# Mutations in a nanobody directed at profilin-4

A tyrosine in a loop, flanked by helical residues, is the landmark of the site studied here on profilin-4 isoform X2 from Clupeocephala. The binder is a nanobody (VHH). All structures and effects on binding are computed, not measured.

Target sequence, possibly a single domain of the protein: MDSCPLITDTLTTGKLKAQITHQEAQMFIDAFKYLTIIREQGIFFDEKAFTCVRADRNSIYCKCGDNGLILVKTALFVIVATYNENMYPSVCVEASEKLAEYLREKGK

Starting nanobody sequence: QVQLVESGGGLVQAGGSLRLSCAASGSPISDYSMGWYRQAPGKQRELVAAIFRNGETDYADSVKGRFTLSRDNAKNTVYLQMNSLKPEDTAVYYCNVLFNLKYWGQGTQVTVSS

Predicted structure:
Amino acid sequence: MDSCPLITDTLTTGKLKAQITHQEAQMFIDAFKYLTIIREQGIFFDEKAFTCVRADRNSIYCKCGDNGLILVKTALFVIVATYNENMYPSVCVEASEKLAEYLREKGK
Amino acid sequence: QVQLVESGGGLVQAGGSLRLSCAASGSPISDYSMGWYRQAPGKQRELVAAIFRNGETDYADSVKGRFTLSRDNAKNTVYLQMNSLKPEDTAVYYCNVLFNLKYWGQGTQVTVSS
């Protein structure tokens, strides 16, 4: 993706999993169990303390300055995307949410 | 900035008990939601118990009913009471602030013999 990387967490990992640790992937999965904690304290990732902008059962959006962290959950995946100052956040959000909708339509 | 030190591990027979301690310094432990994690040889580190700022707790299914997490704000310490220990509970145990994986202590080894 030209505007932001997309990372999925699956039982069978591809090249995208090599960009985050298993512990980080599990942390992102667990974030959806503890939305109140995410809203209050955010997530530390990629040497940045991201603060929560929005969190619900399907989507968590966080920011640290001009950097963003986007998590979108489907039945089988958590889509992980980031953006920086060279990207429009809305483009990264839209791409992540469209991928999630595609996966949900496939039952995933 | 909070610093955390684990202690209380050891060797115990199956069915036995241990109490782990997570001593905090630098900040009041009550300002944080905390978790105990464990890592068995060859396995990924996993969250096994969490205590939230409001005092509520949550547990992994594998330890529910056997492990109890508590917080003593006066001692700035979180405790994990582990009862009815099984060989599969053998791991290095770590405490940390939830959703912050930057720093891990040395952990404390728990070994449960059959």

Residues are numbered sequentially along each chain, not by an antibody scheme. In the starting model, the tyrosine, target Y34, meets F52 and D58 of the binder's CDR2 loop and F99 of its CDR3 loop. Binder S33, in CDR1, rests on target I37, and binder R53 and K102 form salt bridges with target E40 and E47, respectively. Each round mutates the working design, meaning the best design so far, and is compared with it.

Round 1. F99T+N100W, in CDR3, is predicted to be an affinity-reducing change. Binder F99 lies against target M27, D30, A31, Y34, I37, I38 and I43, and shares a backbone hydrogen bond with target F44, which binder N100 also touches. The variant cannot be placed reliably on the target. Threonine probably fills too little of the ring's space, although the bulky tryptophan may also interfere. The starting sequence remains the working design.

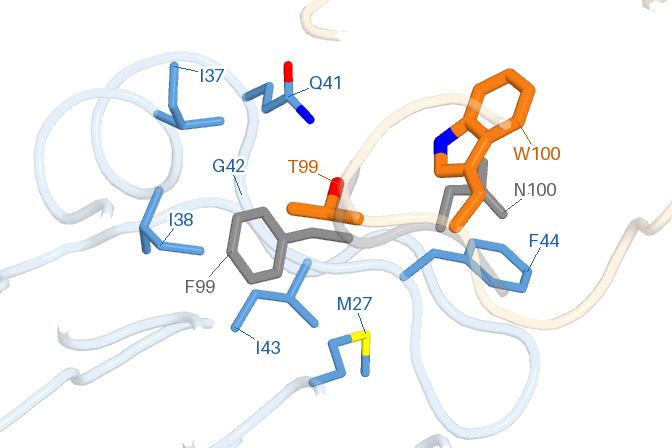
F99T+N100W laid onto the earlier design's pose, with old side chains in gray, new ones in orange, and target residues including M27, I37 and F44 in blue. Dashes in these pictures mark polar contacts in a single prediction; some don't hold up in repeat predictions, and the text doesn't count them.

Round 2. S33I yields a binder predicted to grip the target less firmly than the working design. The CDR1 serine rests against target I37, whereas the isoleucine variant has no dependable pose. A hydrophobic partner for I37 is chemically plausible, but there may be no room for a larger, branched side chain. The serine stays.

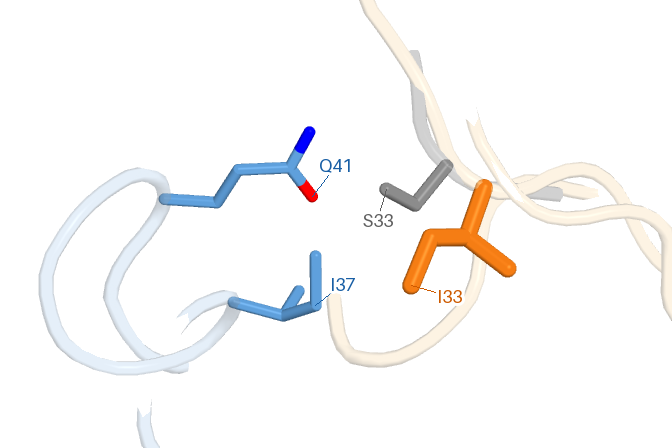
S33I beside target I37 and Q41.

Round 3. The expectation is that F52T+K102R greatly strengthens binding. In CDR2, threonine keeps the phenylalanine's contact with target I37 but not with Y34. In CDR3, arginine preserves the lysine's packing against target F44 and its salt bridge with E47. Binder S33 gains a backbone hydrogen bond with target Q41, while binder R45 and L101 lose contact with target Q23 and E24, respectively. Removing the ring may let CDR1 settle closer, but neither mutation is tested alone. Both enter the working design.

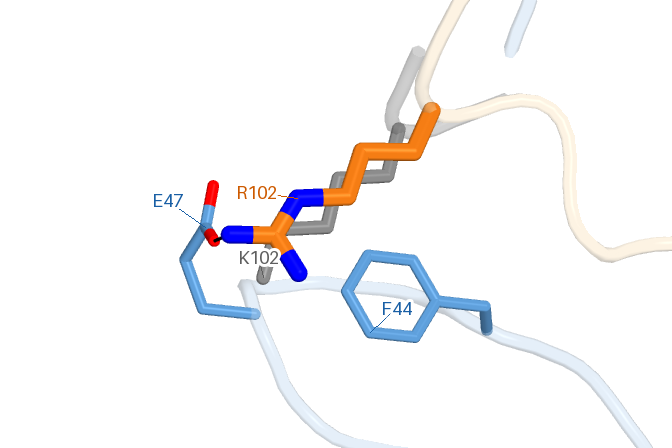
K102R with target F44 and E47.

Round 4. L98I+R102E, in CDR3, seems to diminish predicted affinity sharply. Binder L98 touches target I37 and makes a backbone hydrogen bond with Q41, while binder R102 pairs with target E47. No trustworthy complex emerges for the variant. Glutamate would put a negative charge near E47, a likely source of repulsion, and the altered branching at position 98 may add to the cost. Neither mutation is kept.

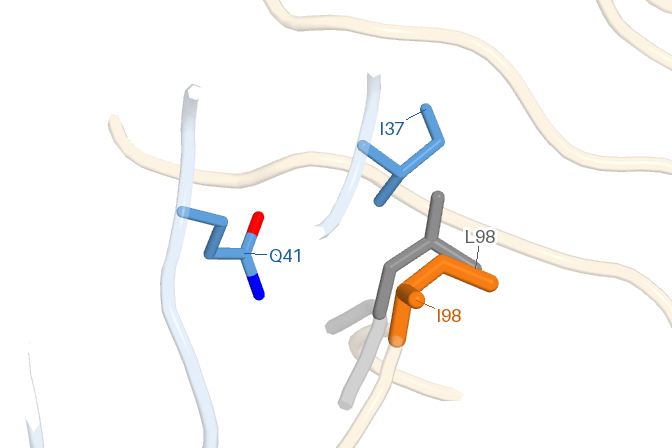
L98I near target I37 and Q41.

Round 5. D58N+R102K appears to impair modelled binding. Binder position 58 still lies against target Y34, and the restored lysine still reaches target F44 and E47, so the contacts do not explain the decline. The loss of aspartate's charge or of arginine's broader hydrogen-bonding group could be responsible. The working design retains D58 and R102.

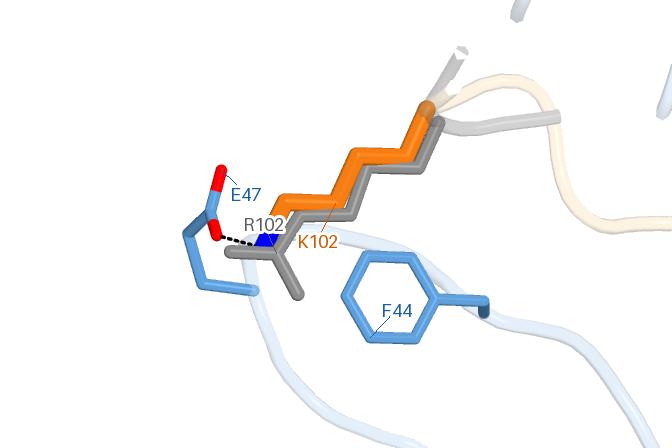
R102K alongside target F44 and E47.

Round 6. For the modelled complex, S33T+D58G is a strongly affinity-reducing change. Beforehand, binder S33 contacts target I37 and Q41, and binder D58 leans on target Y34; afterwards, the binder's placement is uncertain. Threonine branches close to the backbone, as isoleucine does, and may crowd position 33, while glycine removes the side chain next to Y34. The pair is discarded.

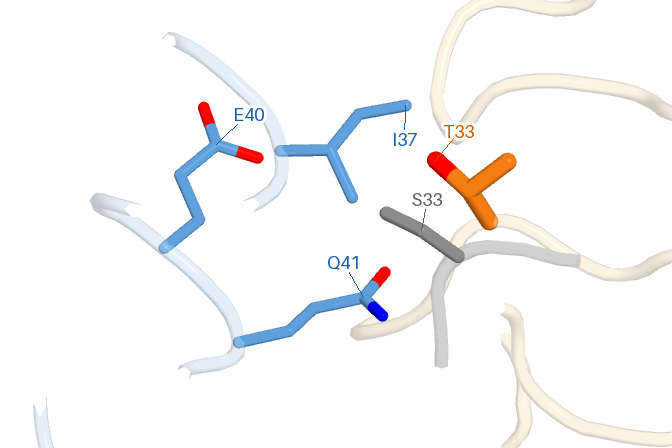
S33T among target I37, E40 and Q41.

Round 7. L98M+F99H gives a binder expected to hold the target far less firmly. The contacts of binder L98 with target I37 and Q41, and the broad packing of binder F99, give way to an unresolved pose. Histidine is aromatic but smaller and more polar than phenylalanine, and probably suits the surface around target M27, I38 and I43 less well. Methionine's share is unknown, and neither mutation is adopted.

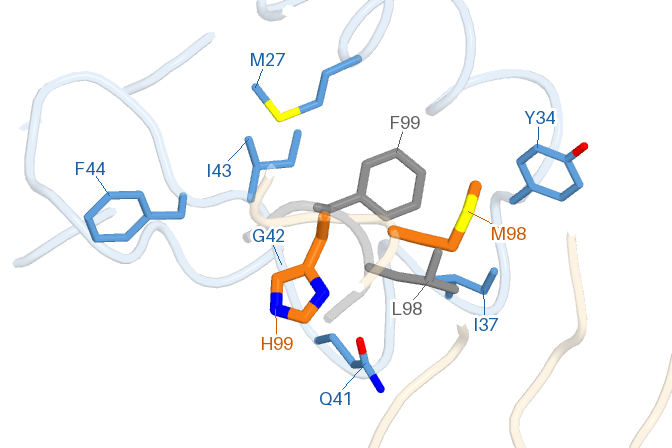
L98M+F99H with target residues including M27, Y34, I37 and F44.

Round 8. The prediction is that T52S weakens binding. The CDR2 threonine sits against target I37, whereas serine only grazes I37 and E40. Both side chains carry a hydroxyl, so the result suggests that threonine's extra methyl group supplies useful nonpolar contact. T52 stays.

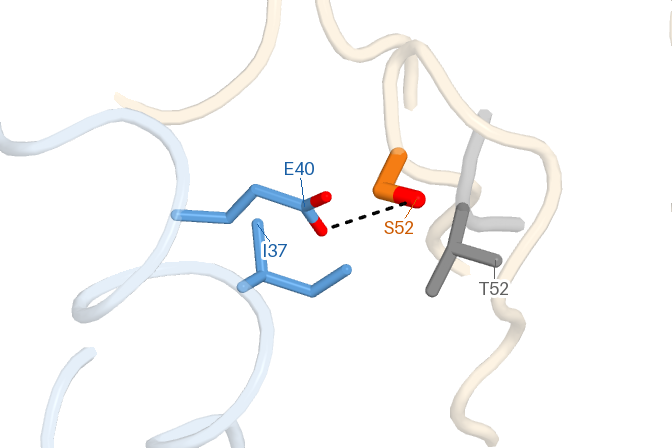
T52S next to target I37 and E40.

Round 9. Y32N+S33A, in CDR1, seems to enhance computed affinity substantially. Asparagine, like the tyrosine before it, only brushes target Q41. Alanine keeps the serine's contact with target I37 and the backbone hydrogen bond with Q41. These unchanged contacts leave the gain unexplained. Alanine may fit better because it brings no hydroxyl up against I37, but the mutation at position 32 could matter as much. Both are carried forward.

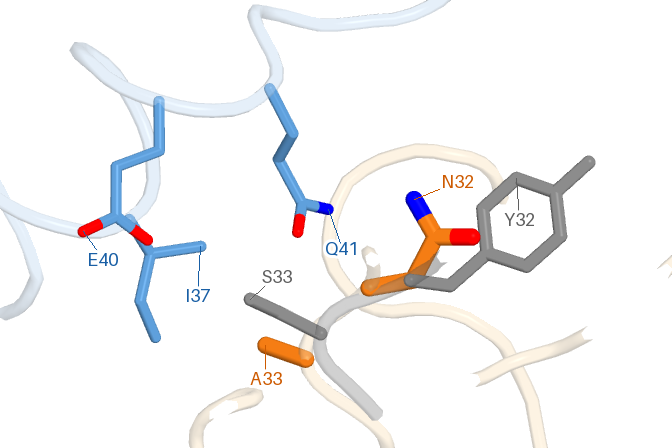
Y32N+S33A beside target I37, E40 and Q41.

Round 10. N32S+L98Y appears to impair predicted binding severely. Binder N32 has only a marginal contact with target Q41, to which binder L98 makes a backbone hydrogen bond. The variant has no well-defined position on the target. A backbone bond needs no large side chain, and tyrosine may overfill this part of CDR3, though an effect of the serine cannot be excluded. The working design is unchanged.

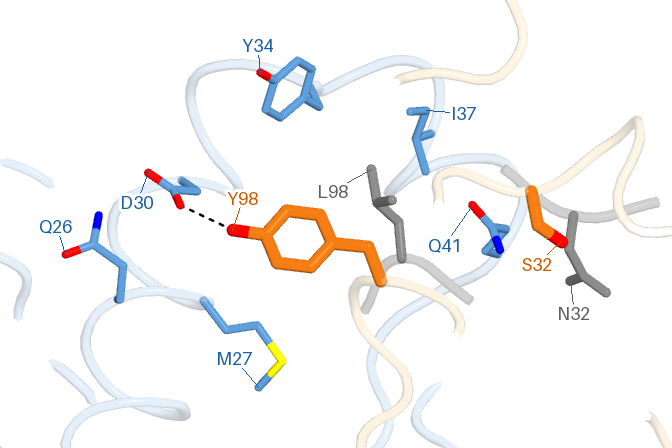
N32S+L98Y with target residues including D30, Y34, I37 and Q41.

Round 11. R102N is computed to be a strongly affinity-reducing change. Asparagine still touches target F44 but, being short and neutral, loses the salt bridge with E47. Elsewhere, binder L101 gains contact with target E24, and binder W104 loses contact with target Q23. Because the mutation is made alone, it supports a role for a long, positively charged side chain here. R102 is retained.

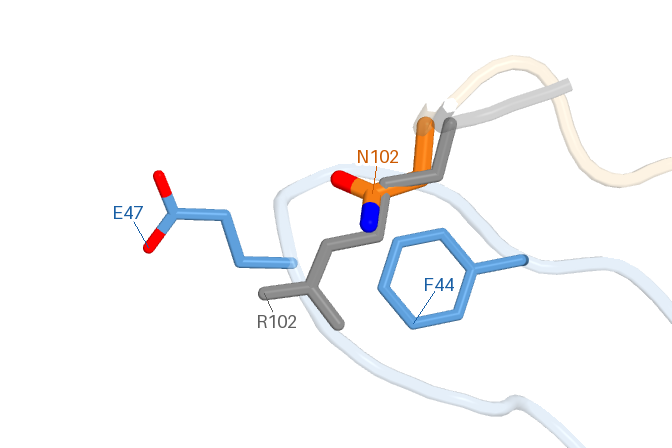
R102N near target F44 and E47.

Round 12. P28S yields a binder predicted to grip the target about as firmly as the working design. Neither proline nor serine makes a persistent target contact from this CDR1 position, which is consistent with the neutral result. The proline is left in place.

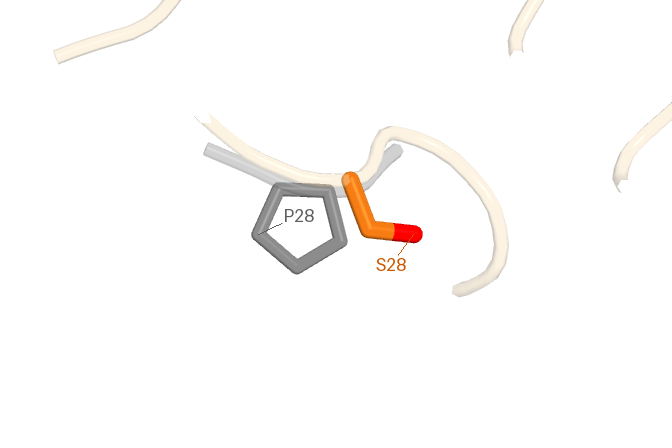
P28S, with no target residue close enough to be drawn.

Round 13. L101Y+R102Y, in CDR3, is expected to weaken binding greatly. Binder Y101 keeps the leucine's packing with target Q23 and M27, loses its backbone hydrogen bond with Q23, and adds contact with Q26 and a hydrogen bond to D30. Binder Y102 touches target F44 and F45 and hydrogen-bonds to E24, but gives up the E47 salt bridge. Binder A33 and T52 trade target I37 for Q41 and E40, respectively; binder R53 gains a bond to the E40 backbone, and binder D58 loses a salt bridge with target K33. The added contacts apparently do not compensate for the lost charge pairs, and both mutations are dropped.

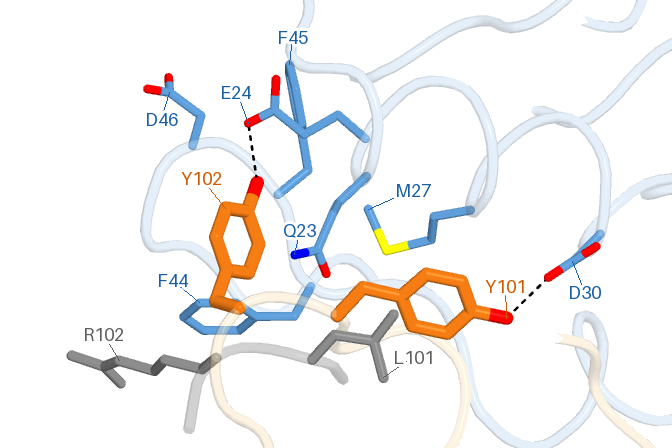
L101Y+R102Y with target residues including Q23, E24, D30 and F44.

Round 14. R53K+D58N, in CDR2, seems to diminish modelled affinity sharply. Binder R53 forms a salt bridge with target E40, which the shorter lysine scarcely reaches despite having the same charge. Binder N58 stays against target Y34 but lacks the aspartate's hydrogen bond to it and the salt bridge with target K33. Each conservative mutation thus removes a charge pair, and either could account for the loss. Neither is kept.

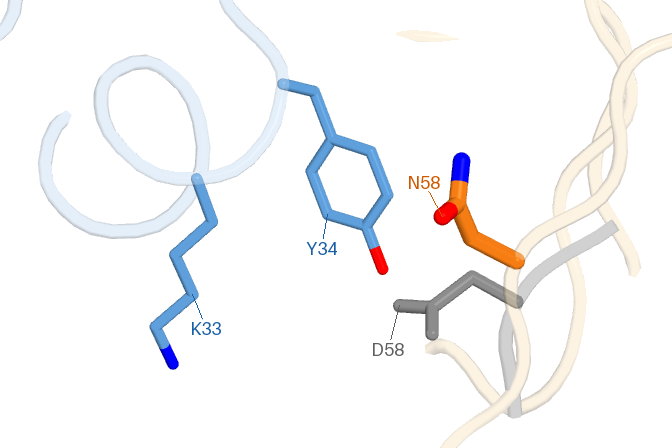
D58N beside target K33 and Y34.

Round 15. R53M+F99I appears to impair computed binding severely. The working design has the salt bridge from binder R53 to target E40 and the extensive packing of binder F99, but no reliable arrangement is found for the variant. Methionine cannot form that bridge, and isoleucine, though hydrophobic, may not cover the surface that a flat ring does. The pair is set aside.

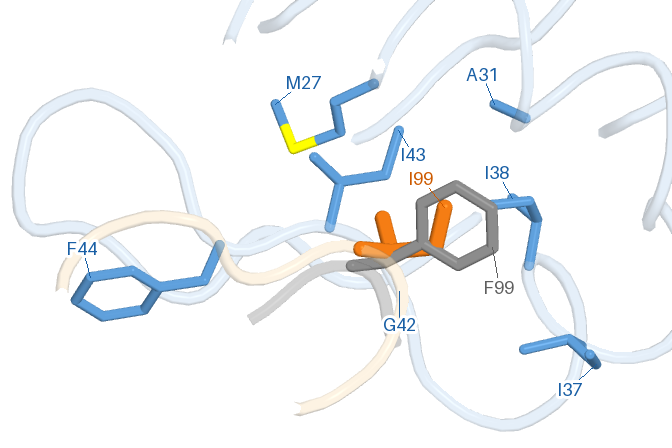
F99I among target residues including M27, A31, I38 and I43.

Round 16. For the binder in complex with the target, R53Y+L98E is predicted to be strongly affinity-reducing. The original residues bond with target E40 and Q41, respectively, while the variant's pose is too uncertain to assign contacts. Tyrosine removes a positive charge and glutamate adds a negative one, which probably sits poorly with a site containing target D30 and E40. The working design stands.

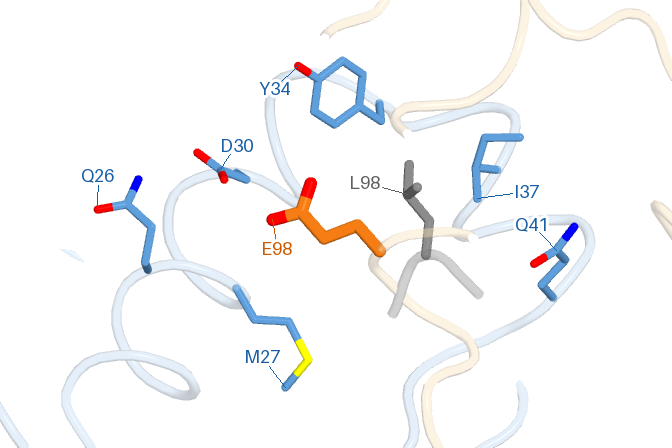
L98E with target residues including D30, Y34, I37 and Q41.

Round 17. F99L+L101R produces a binder modelled to hold the target much less firmly. Binder F99 and L101 both rest on target M27, and L101 also contacts target Q23; the variant settles into no convincing pose. Leucine offers less surface than phenylalanine, and arginine would bring a charge next to the methionine, so both may disturb the same nonpolar patch. Neither is carried forward.

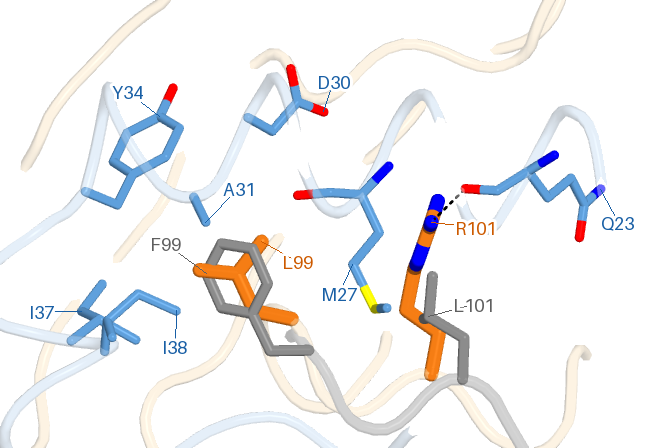
F99L+L101R with target residues including Q23, M27, Y34 and I37.

Round 18. The prediction is that L98A strengthens binding. The leucine's backbone hydrogen bond with target Q41 is lost, and alanine only skims target I37, Q41 and G42. However, binder N32 now hydrogen-bonds to Q41, and both it and binder A33 pack against that residue. Binder A33 and T52 lose contact with target I37, and binder D58 loses its bridge to target K33. The smaller CDR3 side chain may allow CDR1 to close around Q41. L98A joins the working design.

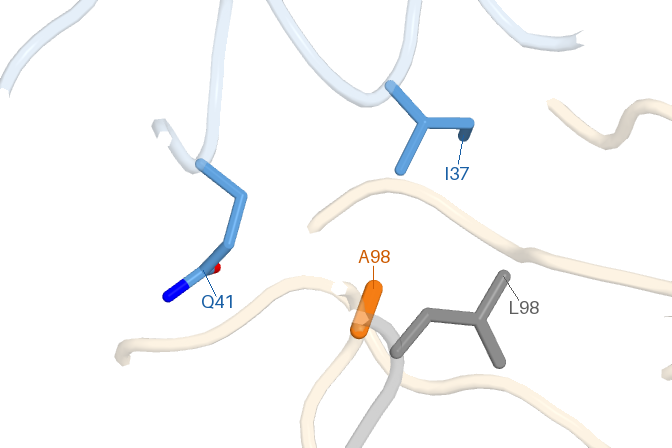
L98A next to target I37 and Q41.

Round 19. N32Y+A98P seems to diminish predicted affinity. Tyrosine loses the asparagine's hydrogen bond and packing with target Q41, retaining only glancing contact there and at E40. Proline gains firmer contact with target I37, and binder A50 reaches target Y34. In the binder framework, Q44 and E46 lose contact with target Q26, and L47 with target D30. The lost hydrogen bond or proline's constraint on the backbone could be the cause. Neither mutation is adopted.

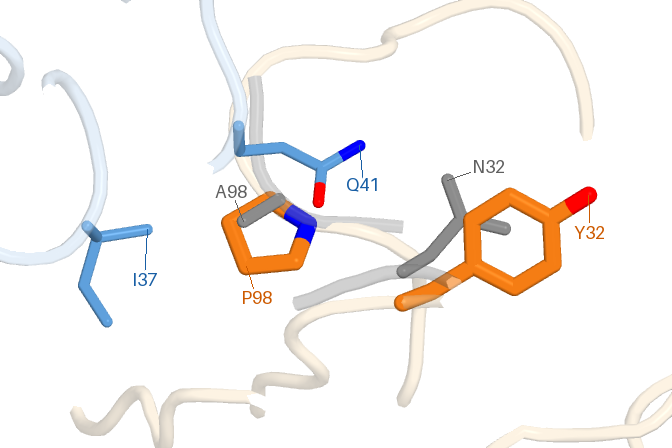
N32Y+A98P beside target I37 and Q41.

The best design overall is that of round 18, which carries Y32N+S33A+F52T+L98A+K102R. It is predicted to bind far better than the starting nanobody, and its interface is modelled with confidence.

Final sequence: QVQLVESGGGLVQAGGSLRLSCAASGSPISDNAMGWYRQAPGKQRELVAAITRNGETDYADSVKGRFTLSRDNAKNTVYLQMNSLKPEDTAVYYCNVAFNLRYWGQGTQVTVSS

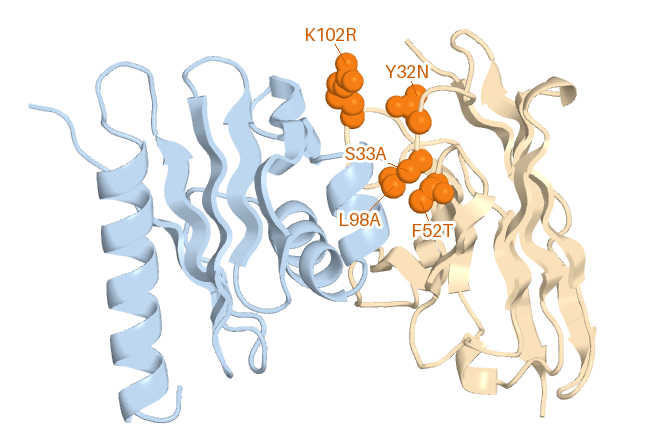
The final complex, with the target in pale blue, the binder in pale orange, and side chains that differ from the start as orange spheres.

Against this target, the predictions favor phenylalanine at binder position 99, spread over the largely nonpolar surface around target M27, Y34, I37, I38 and I43. Every variant with threonine, histidine, isoleucine or leucine there loses a reliable pose, although each carries a second mutation. Binder N100 and L101 extend this patch, and the framework contributes through binder Q44 to V48 and A60, including backbone hydrogen bonds with target Y34.

Around that core, the predictions favor charges complementary to the target's: arginine at binder position 53 for target E40, arginine at 102 near target F44 and E47, and aspartate at 58 near target K33 and Y34. Only position 102 is tested alone. Of these charge pairs, only the one with E40 persists in the final model, so the case for the others rests on earlier designs.

Near target I37, E40 and Q41, the predictions favor compact binder side chains: alanine at 98, threonine at 52, and, as a pair, asparagine at 32 with alanine at 33. Smaller is not always better, since serine at 52 lowers predicted affinity. The predictions argue against branched residues at 33, bulky or acidic residues at 98, loss of the positive charges at 53 and 102, and trading charge pairs for additional aromatic contact.